The target was an EF-Hand 1, calcium-binding site domain-containing protein from Rozella allomycis.

Target sequence: MAELIPPFLTPKNQLSPLFEKIFTSIFKKYDLDQDGCLNKSELDAFALATNGEQFEEESLKKILELVEKNEQGFLTLKGFLQMYACQALADKDETWNDLKTHGFSYDYILEKMKRKEPIVPKHQIGRKNKSKKNHK

The binder was a 71-residue minibinder of three helices.

Starting sequence: QRLSPREARRLKRDKIRLELLLRRIDAQGYEGDPEARELRRMAEEAIAANDIDAIEELIDAIERFLERKAQ

Computed backbone of the complex, before any changes:
């Protein structure tokens, strides 16, 4: 049965245009100083949201060696997208879990596509919420 | 299913790391190398099986392969 939503990846194993946009919007959520890169603190917030804990420093270092970083060693948008292309190849279920965590469930994306509406995080539309996800 | 939550998260990250290493092989022009092709085949099988021991062995093997090719 053909999927109703396009696949994560193109035949060249790059993020498809739909998911490139979606993951770019997730990246921007964590790029608090809007410098186009995620520093350690921003990555820790991302890890807490997706894994329930900060990345172990050794594990983070090894992944960052393999993706694009800026001159300061911070993860660029391109590096973030590289990481998710690989995650989508390796584990589609975990990729959907990360998307759901950020307001992009399968049904929500499908609804937006059918209505030809912008695909933005569900919980950010029309809300002024301190978010339980940013517990301090 | 025998993995603790911490081990399951490590498996997730190891699978990402192994896929990134496979991309590095291609980016550096070794996709046609017979050893690289065998490493890729084994890596894809290990990832599909969630075989944590094989994944970690293949991460090491691919890192050594890339080091040898860089010399």
């Amino acid at each position: 049965m053909a999927e109703l939503i396009p696949p994560f990846l193109t035949p060249k194993n790059q993020l498809s245009p739909l998911f490139e946009k979606i993951f770019t919007s997730i990246f921007k959520k964590y790029d608090l100083d809007q410098d186009g890169c995620l520093n350690k603190s921003e990555l820790d917030a991302f890890a807490l949201a997706t894994n329930g804990e900060q990345f172990e420093e050794e594990s983070l270092k090894k992944i960052l060696e393999l993706v694009e970083k800026n001159e300061q060693g911070f993860l660029t948008l391109k590096g973030f997208l590289q990481m998710y292309a690989c995650q989508a190849l390796a584990d589609k279920d975990e990729t959907w879990n990360d998307l759901k965590t950020h307001g992009f469930s399968y049904d929500y994306i499908l609804e937006k596509m059918k209505r030809k509406e912008p695909i933005v995080p569900k919980h950010q539309i029309g809300r002024k919420n301190k978010s339980k996800k940013n517990h301090k | 299913q025998r993995l603790s939550p911490r081990e399951a998260r490590r498996l997730k990250r190891d699978k990402i790391r192994l896929e990134l290493l496979l991309r590095r092989i291609d980016a550096q022009g070794y996709e046609g190398d017979p050893e690289a092709r065998e490493l890729r085949r084994m890596a894809e099988e290990a990832i599909a099986a969630n075989d944590i021991d094989a994944i970690e062995e293949l991460i090491d093997a691919i890192e050594r392969f890339l080091e040898r090719k860089a010399q």

The site on the target was largely helical, with flanking loops. It included nonpolar residues such as Leu66, Cys86 and Ala90, the acidic Glu53, Glu56, Asp91, Glu94 and Asp98, and the basic Lys62. The binder lay against it mainly through its first helix.

All structures and binding effects described here were computed, and none was measured. Each step made substitutions in the baseline, the best binder up to that point, and was compared with it.

## Step 1: Leu20

In the model, changing leucine 20 to tyrosine appeared to leave the binder far worse at binding the target. Leu20, in the first helix, had rested against the target's Leu66, Val67 and Cys86. The variant could not be placed reliably, so its contacts were unknown. A large ring with a polar hydroxyl may have been a poor fit for this nonpolar patch. Leucine was kept.

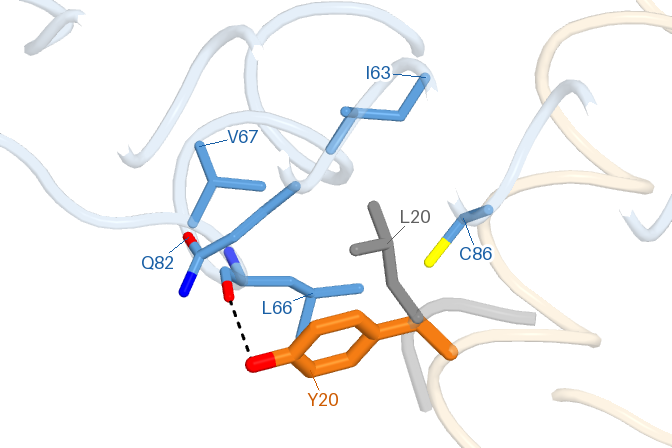
Leucine 20 to tyrosine near the target's Leu66, Val67 and Cys86, with the old side chain in gray, the new one in orange and target residues in blue. The close-ups each come from a single predicted structure, whose polar contacts are dashed; a bond that most other predictions lack is treated as absent in the text.

## Step 2: Lys15

The lysine 15 to tyrosine variant was predicted to bind more weakly than the baseline. Lys15, also in the first helix, had formed a salt bridge with the target's Asp91 and a hydrogen bond to the backbone of its Ala90. Tyrosine merely lay against Ala90, while the binder's Glu19 and Ile47 lost touch with that residue. The missing polar bonds probably mattered, and lysine stayed.

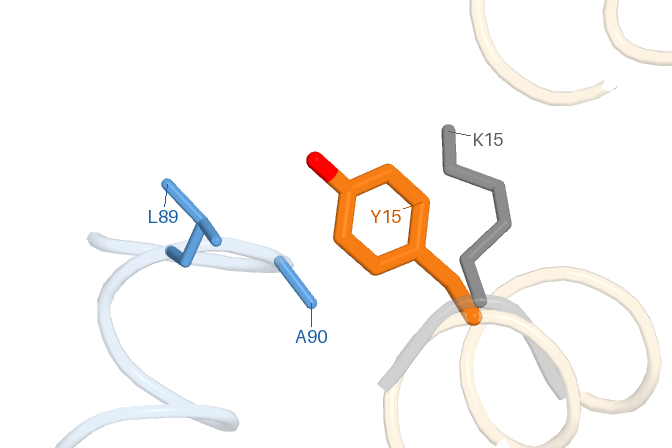
Lysine 15 to tyrosine beside the target's Leu89 and Ala90, with the old binder laid onto the new pose.

## Step 3: Lys12

Changing lysine 12 to glutamate reduced predicted binding. From the first helix, Lys12 had formed salt bridges with the target's Glu94 and Asp98. Glutamate lost these and brought a negative charge close to the target's Asp91. Attraction had probably given way to repulsion, despite some new packing by the binder's Arg13 and Ile16. The substitution was discarded.

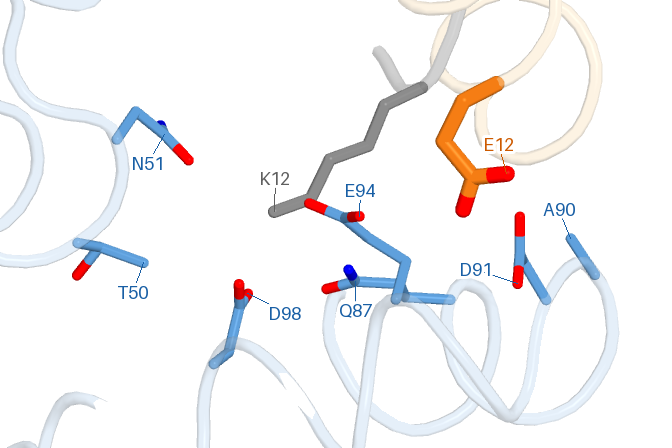
Lysine 12 to glutamate near the target's Asp91, Glu94 and Asp98.

## Step 4: Lys12

With lysine 12 changed to tyrosine, affinity for the target was expected to decrease. Tyrosine hydrogen-bonded to the target's Gln87 and Asp98 and lay against Gln87 and Glu94, but could form no salt bridges. Since a neutral residue and an acidic one had both fallen short, the positive charge itself seemed valuable. Lys12 was retained.

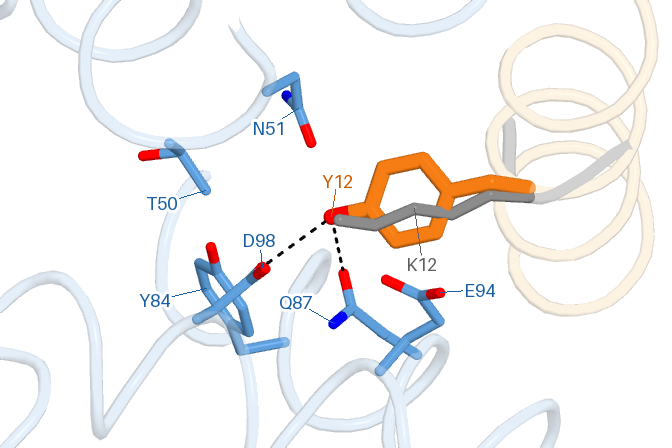
Lysine 12 to tyrosine near the target's Gln87, Glu94 and Asp98.

## Step 5: Lys15

The computed outcome for lysine 15 to glutamine was a loss against the baseline. Glutamine is long and polar but uncharged. It still touched the target's Ala90, yet made neither the backbone hydrogen bond nor the salt bridge to Asp91. As with tyrosine, contact alone seemed unable to replace a charged amino group, and lysine remained.

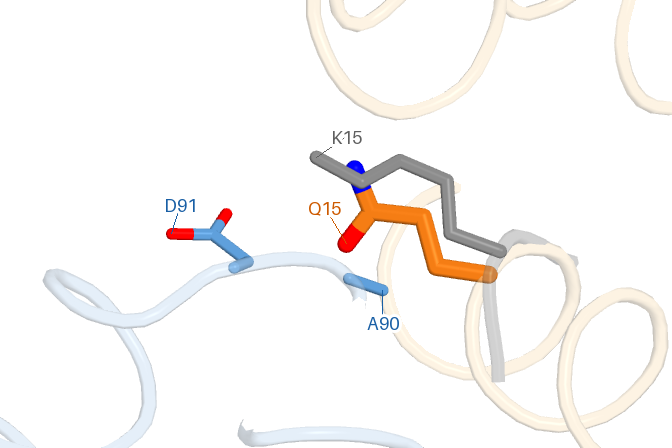
Lysine 15 to glutamine beside the target's Ala90 and Asp91.

## Step 6: Leu20

In the model, leucine 20 to glutamate appeared to make the binder much poorer at binding. No dependable arrangement of the complex emerged. Burying a carboxylate against the target's Leu66, Val67 and Cys86 would strip it of water without supplying a partner charge, a plausible reason for the result. Leucine was again kept.

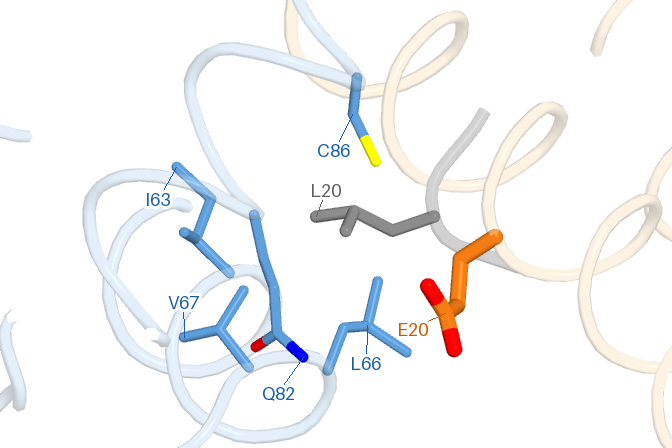
Leucine 20 to glutamate near the target's Ile63, Leu66, Val67 and Cys86.

## Step 7: Arg24

The arginine 24 to serine variant had predicted binding about on par with the baseline. Arg24, late in the first helix, had donated a hydrogen bond to the backbone of the target's Glu65, whereas the short serine made no lasting contact. That bond apparently contributed little, perhaps because water could replace it. With nothing gained, arginine stayed.

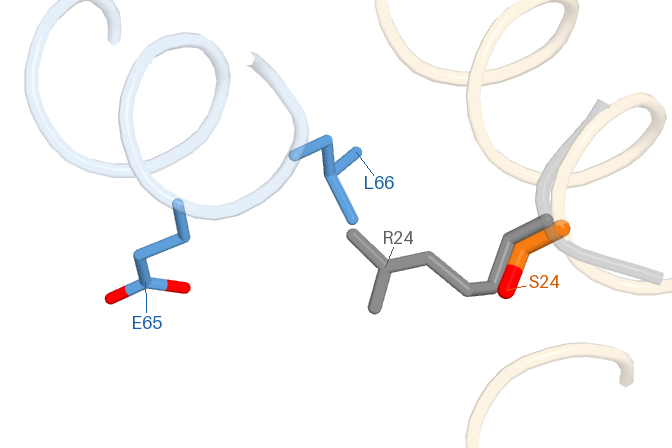
Arginine 24 to serine beside the target's Glu65 and Leu66.

## Step 8: Lys15 and Glu19

Together, lysine 15 to alanine and glutamate 19 to serine reduced predicted binding. Alanine only grazed the target's Ala90 and lost the bonds of lysine. A turn along the helix, Glu19 had lain across the target's Cys86, Leu89 and Ala90, of which serine reached only Cys86. The binder's Lys12 also lost its bridge to the target's Asp98. The result agreed with the earlier Lys15 variants, but the two effects could not be separated. Neither substitution was kept.

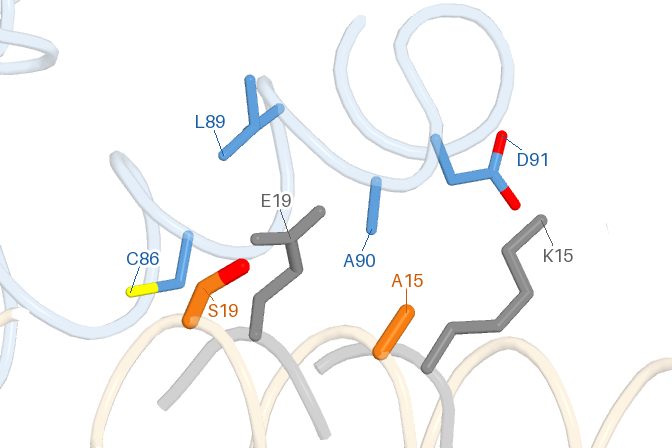
Lysine 15 to alanine and glutamate 19 to serine near the target's Cys86, Leu89, Ala90 and Asp91.

## Step 9: Arg17

With arginine 17 changed to valine, affinity was expected to increase. Arg17, in the first helix, had held its positive charge close to the target's Lys62. Valine preserved the contact without the like charge. Lys62 now formed a salt bridge with Glu63 of the binder's third helix, and the binder's Leu20 gained contact with the target's Ile63. Relief of repulsion probably allowed this better fit. The variant became the baseline.

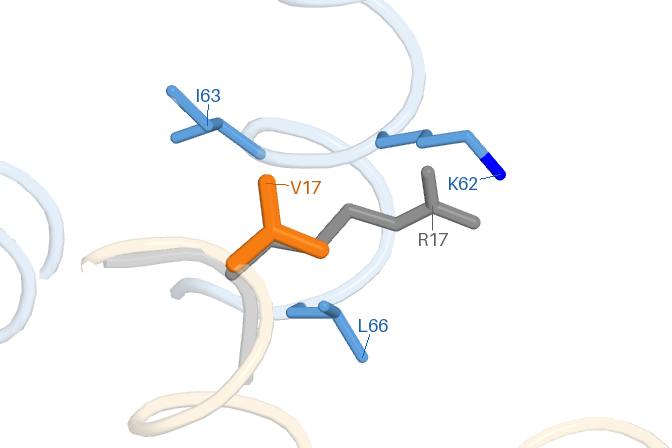
Arginine 17 to valine near the target's Lys62, Ile63 and Leu66.

## Step 10: Arg6

The computed outcome for arginine 6 to proline was essentially no change. A salt bridge to the target's Glu56 disappeared, and proline made no persistent contact in its place. The bridge was evidently dispensable, and proline is often tolerated near the start of a helix, where its missing backbone NH matters little. The baseline kept arginine.

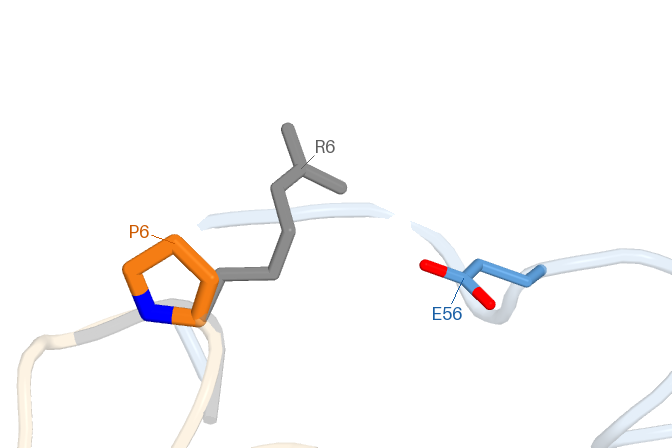
Arginine 6 to proline near the target's Glu56.

## Step 11: Leu20

In the model, leucine 20 to histidine appeared to leave the binder far less able to bind. By now Leu20 touched the target's Ile63 as well as Leu66, Val67 and Cys86. With histidine, the binder's position on the target was uncertain. Tyrosine, glutamate and histidine all brought polar atoms and a different shape, suggesting that this patch suited an aliphatic side chain. Leucine remained.

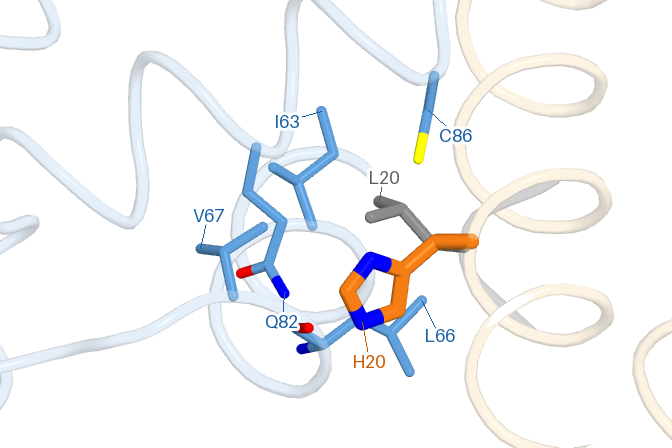
Leucine 20 to histidine near the target's Ile63, Leu66, Val67 and Cys86.

## Step 12: Glu19

The glutamate 19 to isoleucine variant was predicted to bind far more weakly than the baseline. Isoleucine touched the same target residues, Cys86, Leu89 and Ala90, and only the seemingly dispensable bridge from the binder's Arg6 to the target's Glu56 was lost. The contacts did not explain so large a drop. Nonpolar neighbors had not made a nonpolar replacement better, and glutamate was retained.

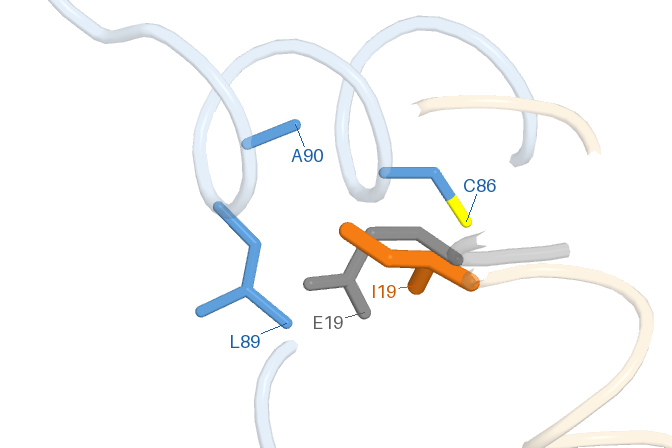
Glutamate 19 to isoleucine beside the target's Cys86, Leu89 and Ala90.

## Step 13: Leu21 and Glu63

In this binder, leucine 21 to serine with glutamate 63 to proline lowered predicted binding. Serine, in the first helix, scarcely reached the target's Leu66, which leucine had rested against. Proline removed the salt bridge to the target's Lys62 and may have disturbed the third helix. The binder's Lys15 also lost its backbone hydrogen bond, and Leu20 its contact with the target's Ile63. Either substitution could have been responsible, and both were dropped.

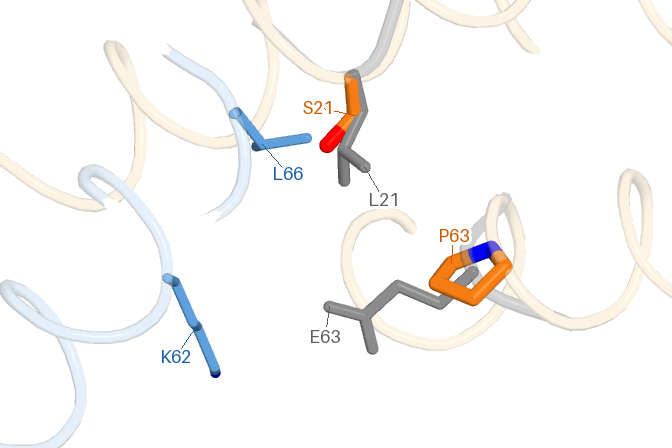
Leucine 21 to serine and glutamate 63 to proline near the target's Lys62 and Leu66.

## Step 14: Ile47

With isoleucine 47 changed to proline, affinity was expected to fall sharply. Ile47 had reached from the second helix to the target's Ala90. Proline did not, and the binder's Lys15 lost its hydrogen bond to Ala90 while Glu19 also lost contact with it. Proline may have distorted the helix and so displaced neighboring parts of the interface. Isoleucine stayed.

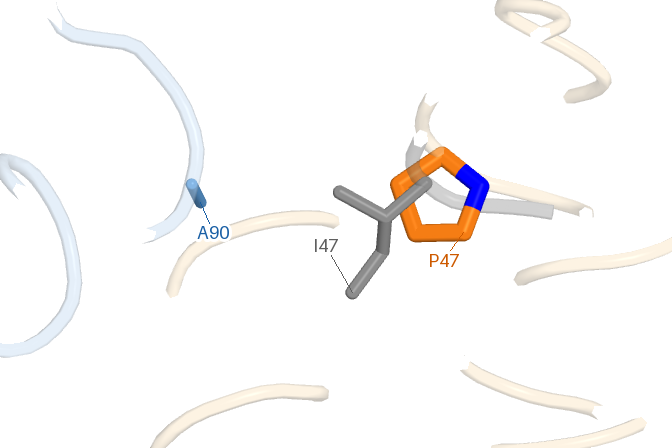
Isoleucine 47 to proline near the target's Ala90.

## Step 15: Asp14

The computed outcome for aspartate 14 to lysine was a gain. Asp14, in the first helix, had made no consistent contact, whereas lysine hydrogen-bonded to the target's Ser59. The binder's Arg13 gained contacts with the target's Asn51 and Glu57, although Arg6 and Arg9 lost their salt bridges. A positive charge probably suited the nearby acidic run from Glu56 to Glu58 of the target. Lys14 joined Val17 in the baseline.

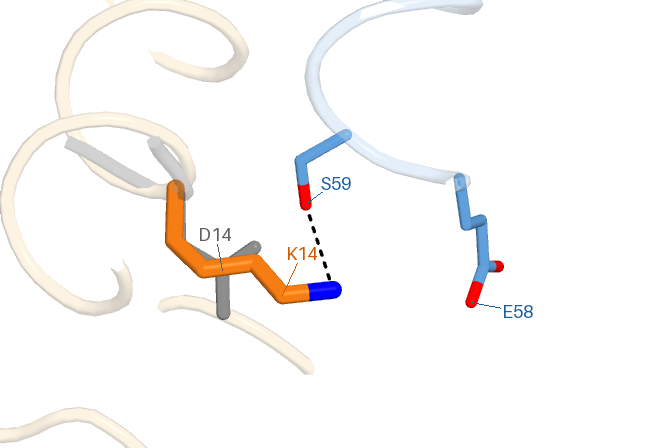
Aspartate 14 to lysine near the target's Glu58 and Ser59.

## Step 16: Ala8 and Glu19

In the model, alanine 8 to glycine with glutamate 19 to leucine appeared to make binding much worse. Ala8, early in the first helix, had only brushed the target's Glu94, and glycine lost that touch. Leucine kept the target's Cys86 and Leu89 and added Ala90, while the binder's Arg13 lost the target's Glu57 and Ser59. The result echoed isoleucine at position 19, but glycine can destabilize a helix, so the cause remained open. Neither substitution was adopted.

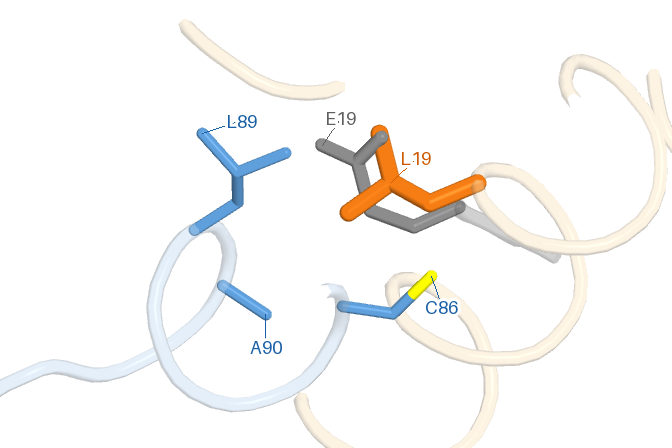
Glutamate 19 to leucine beside the target's Cys86, Leu89 and Ala90.

## Step 17: Asp60

The aspartate 60 to glutamate variant was predicted to bind about as well as the baseline. Neither side chain at this position in the third helix engaged the target, and the charge was conserved, so there was little reason for a difference. Aspartate was left in place.

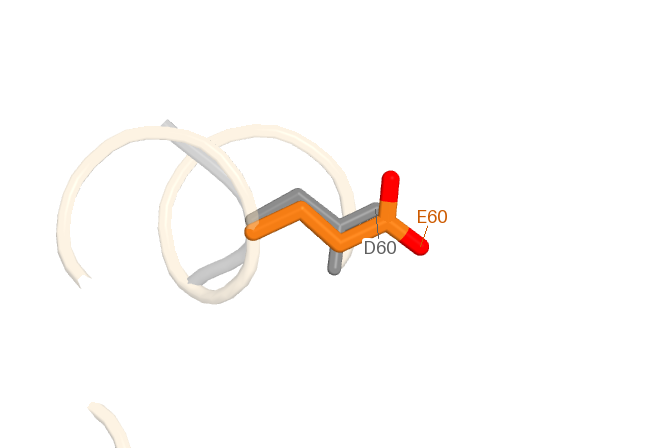
Aspartate 60 to glutamate, with no target residue close enough to be drawn.

## Step 18: Arg13 and Leu21

Together, arginine 13 to tyrosine and leucine 21 to phenylalanine did not appreciably alter predicted binding. In the first helix, tyrosine kept arginine's hydrogen bond to the target's Asn51 and met Phe55, but gave up the Glu57 salt bridge and contacts with Ser59 and Leu60. Phenylalanine lay against the target's Leu66 as leucine had, and the binder's Arg9 regained its bridge to the target's Glu53. Gains and losses may have cancelled, and the baseline was unchanged.

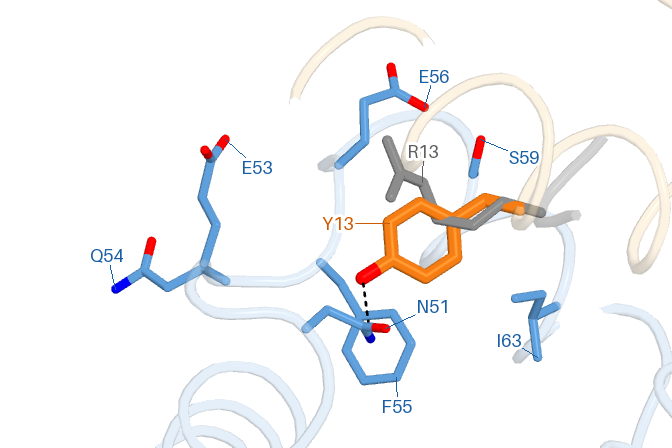
Arginine 13 to tyrosine near the target's Asn51, Phe55 and Ser59.

## Step 19: Ala8 and Arg13

With alanine 8 changed to lysine and arginine 13 to glutamate, affinity was expected to rise. Lys8 had no stable contact with the target. Glu13 gave up arginine's bonds to the target's Asn51 and Glu57, but lay against Phe55 and hydrogen-bonded to Ser59 and the backbone of Glu56. The binder's Arg9 and Arg10 gained salt bridges to the target's Glu53 and Glu56, respectively.

These bonds may have outweighed the like charges of Glu13 and the target's Glu56, while Lys8 may have attracted the acidic surface from a distance. Neither substitution was tested alone, and both were carried forward.

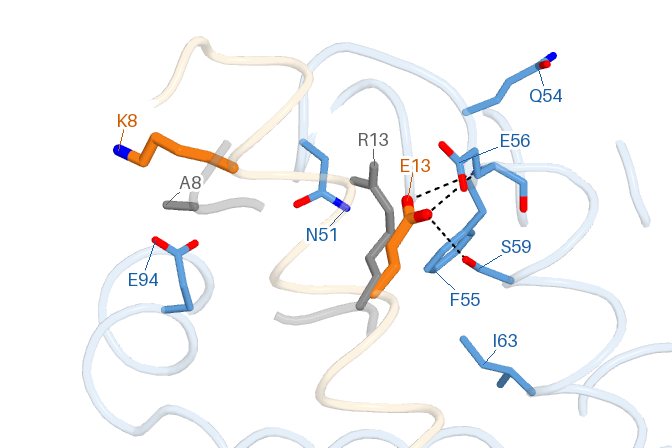
Alanine 8 to lysine and arginine 13 to glutamate near the target's Phe55, Glu56, Ser59 and Glu94.

## The final design

The best design overall carried alanine 8 to lysine, arginine 13 to glutamate, aspartate 14 to lysine and arginine 17 to valine. It was predicted to bind far better than the starting design, with a confidently modelled interface.

Final sequence: QRLSPREKRRLKEKKIVLELLLRRIDAQGYEGDPEARELRRMAEEAIAANDIDAIEELIDAIERFLERKAQ

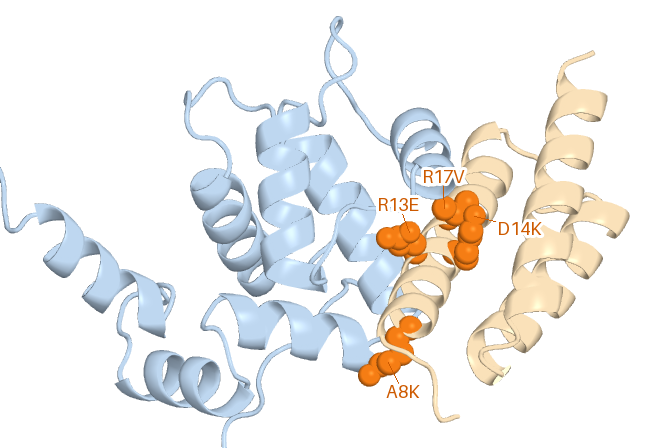
The whole final complex, with the target in pale blue, the binder in pale orange and side chains that differ from the start as orange spheres.

## What the target wanted from a binder

The predictions favored a nonpolar center on the binder's first helix. Leu20 met the target's Ile63, Leu66, Val67 and Cys86, with Ile16 and Leu21 alongside. At position 17, a small uncharged valine was preferred to arginine, leaving the target's Lys62 to pair with the binder's Glu63.

Around that center, they favored positive charges facing the target's acidic groups: Lys12 toward Glu94 and Asp98, Lys15 toward Asp91 and the Ala90 backbone, and Lys14 toward Glu56 and Glu58, with which it formed salt bridges in the final complex. Position 13 accommodated a hydrogen-bonding glutamate, at least alongside Lys8. Glutamate also remained the best residue tried at position 19, for reasons the contacts did not reveal. Binder positions 6, 24 and 60 tolerated the substitutions tried.

The predictions argued against polar or charged replacements for Leu20, removing the positive charge at 12 or 15, placing one beside the target's Lys62, branched nonpolar side chains at 19, and proline in place of Ile47.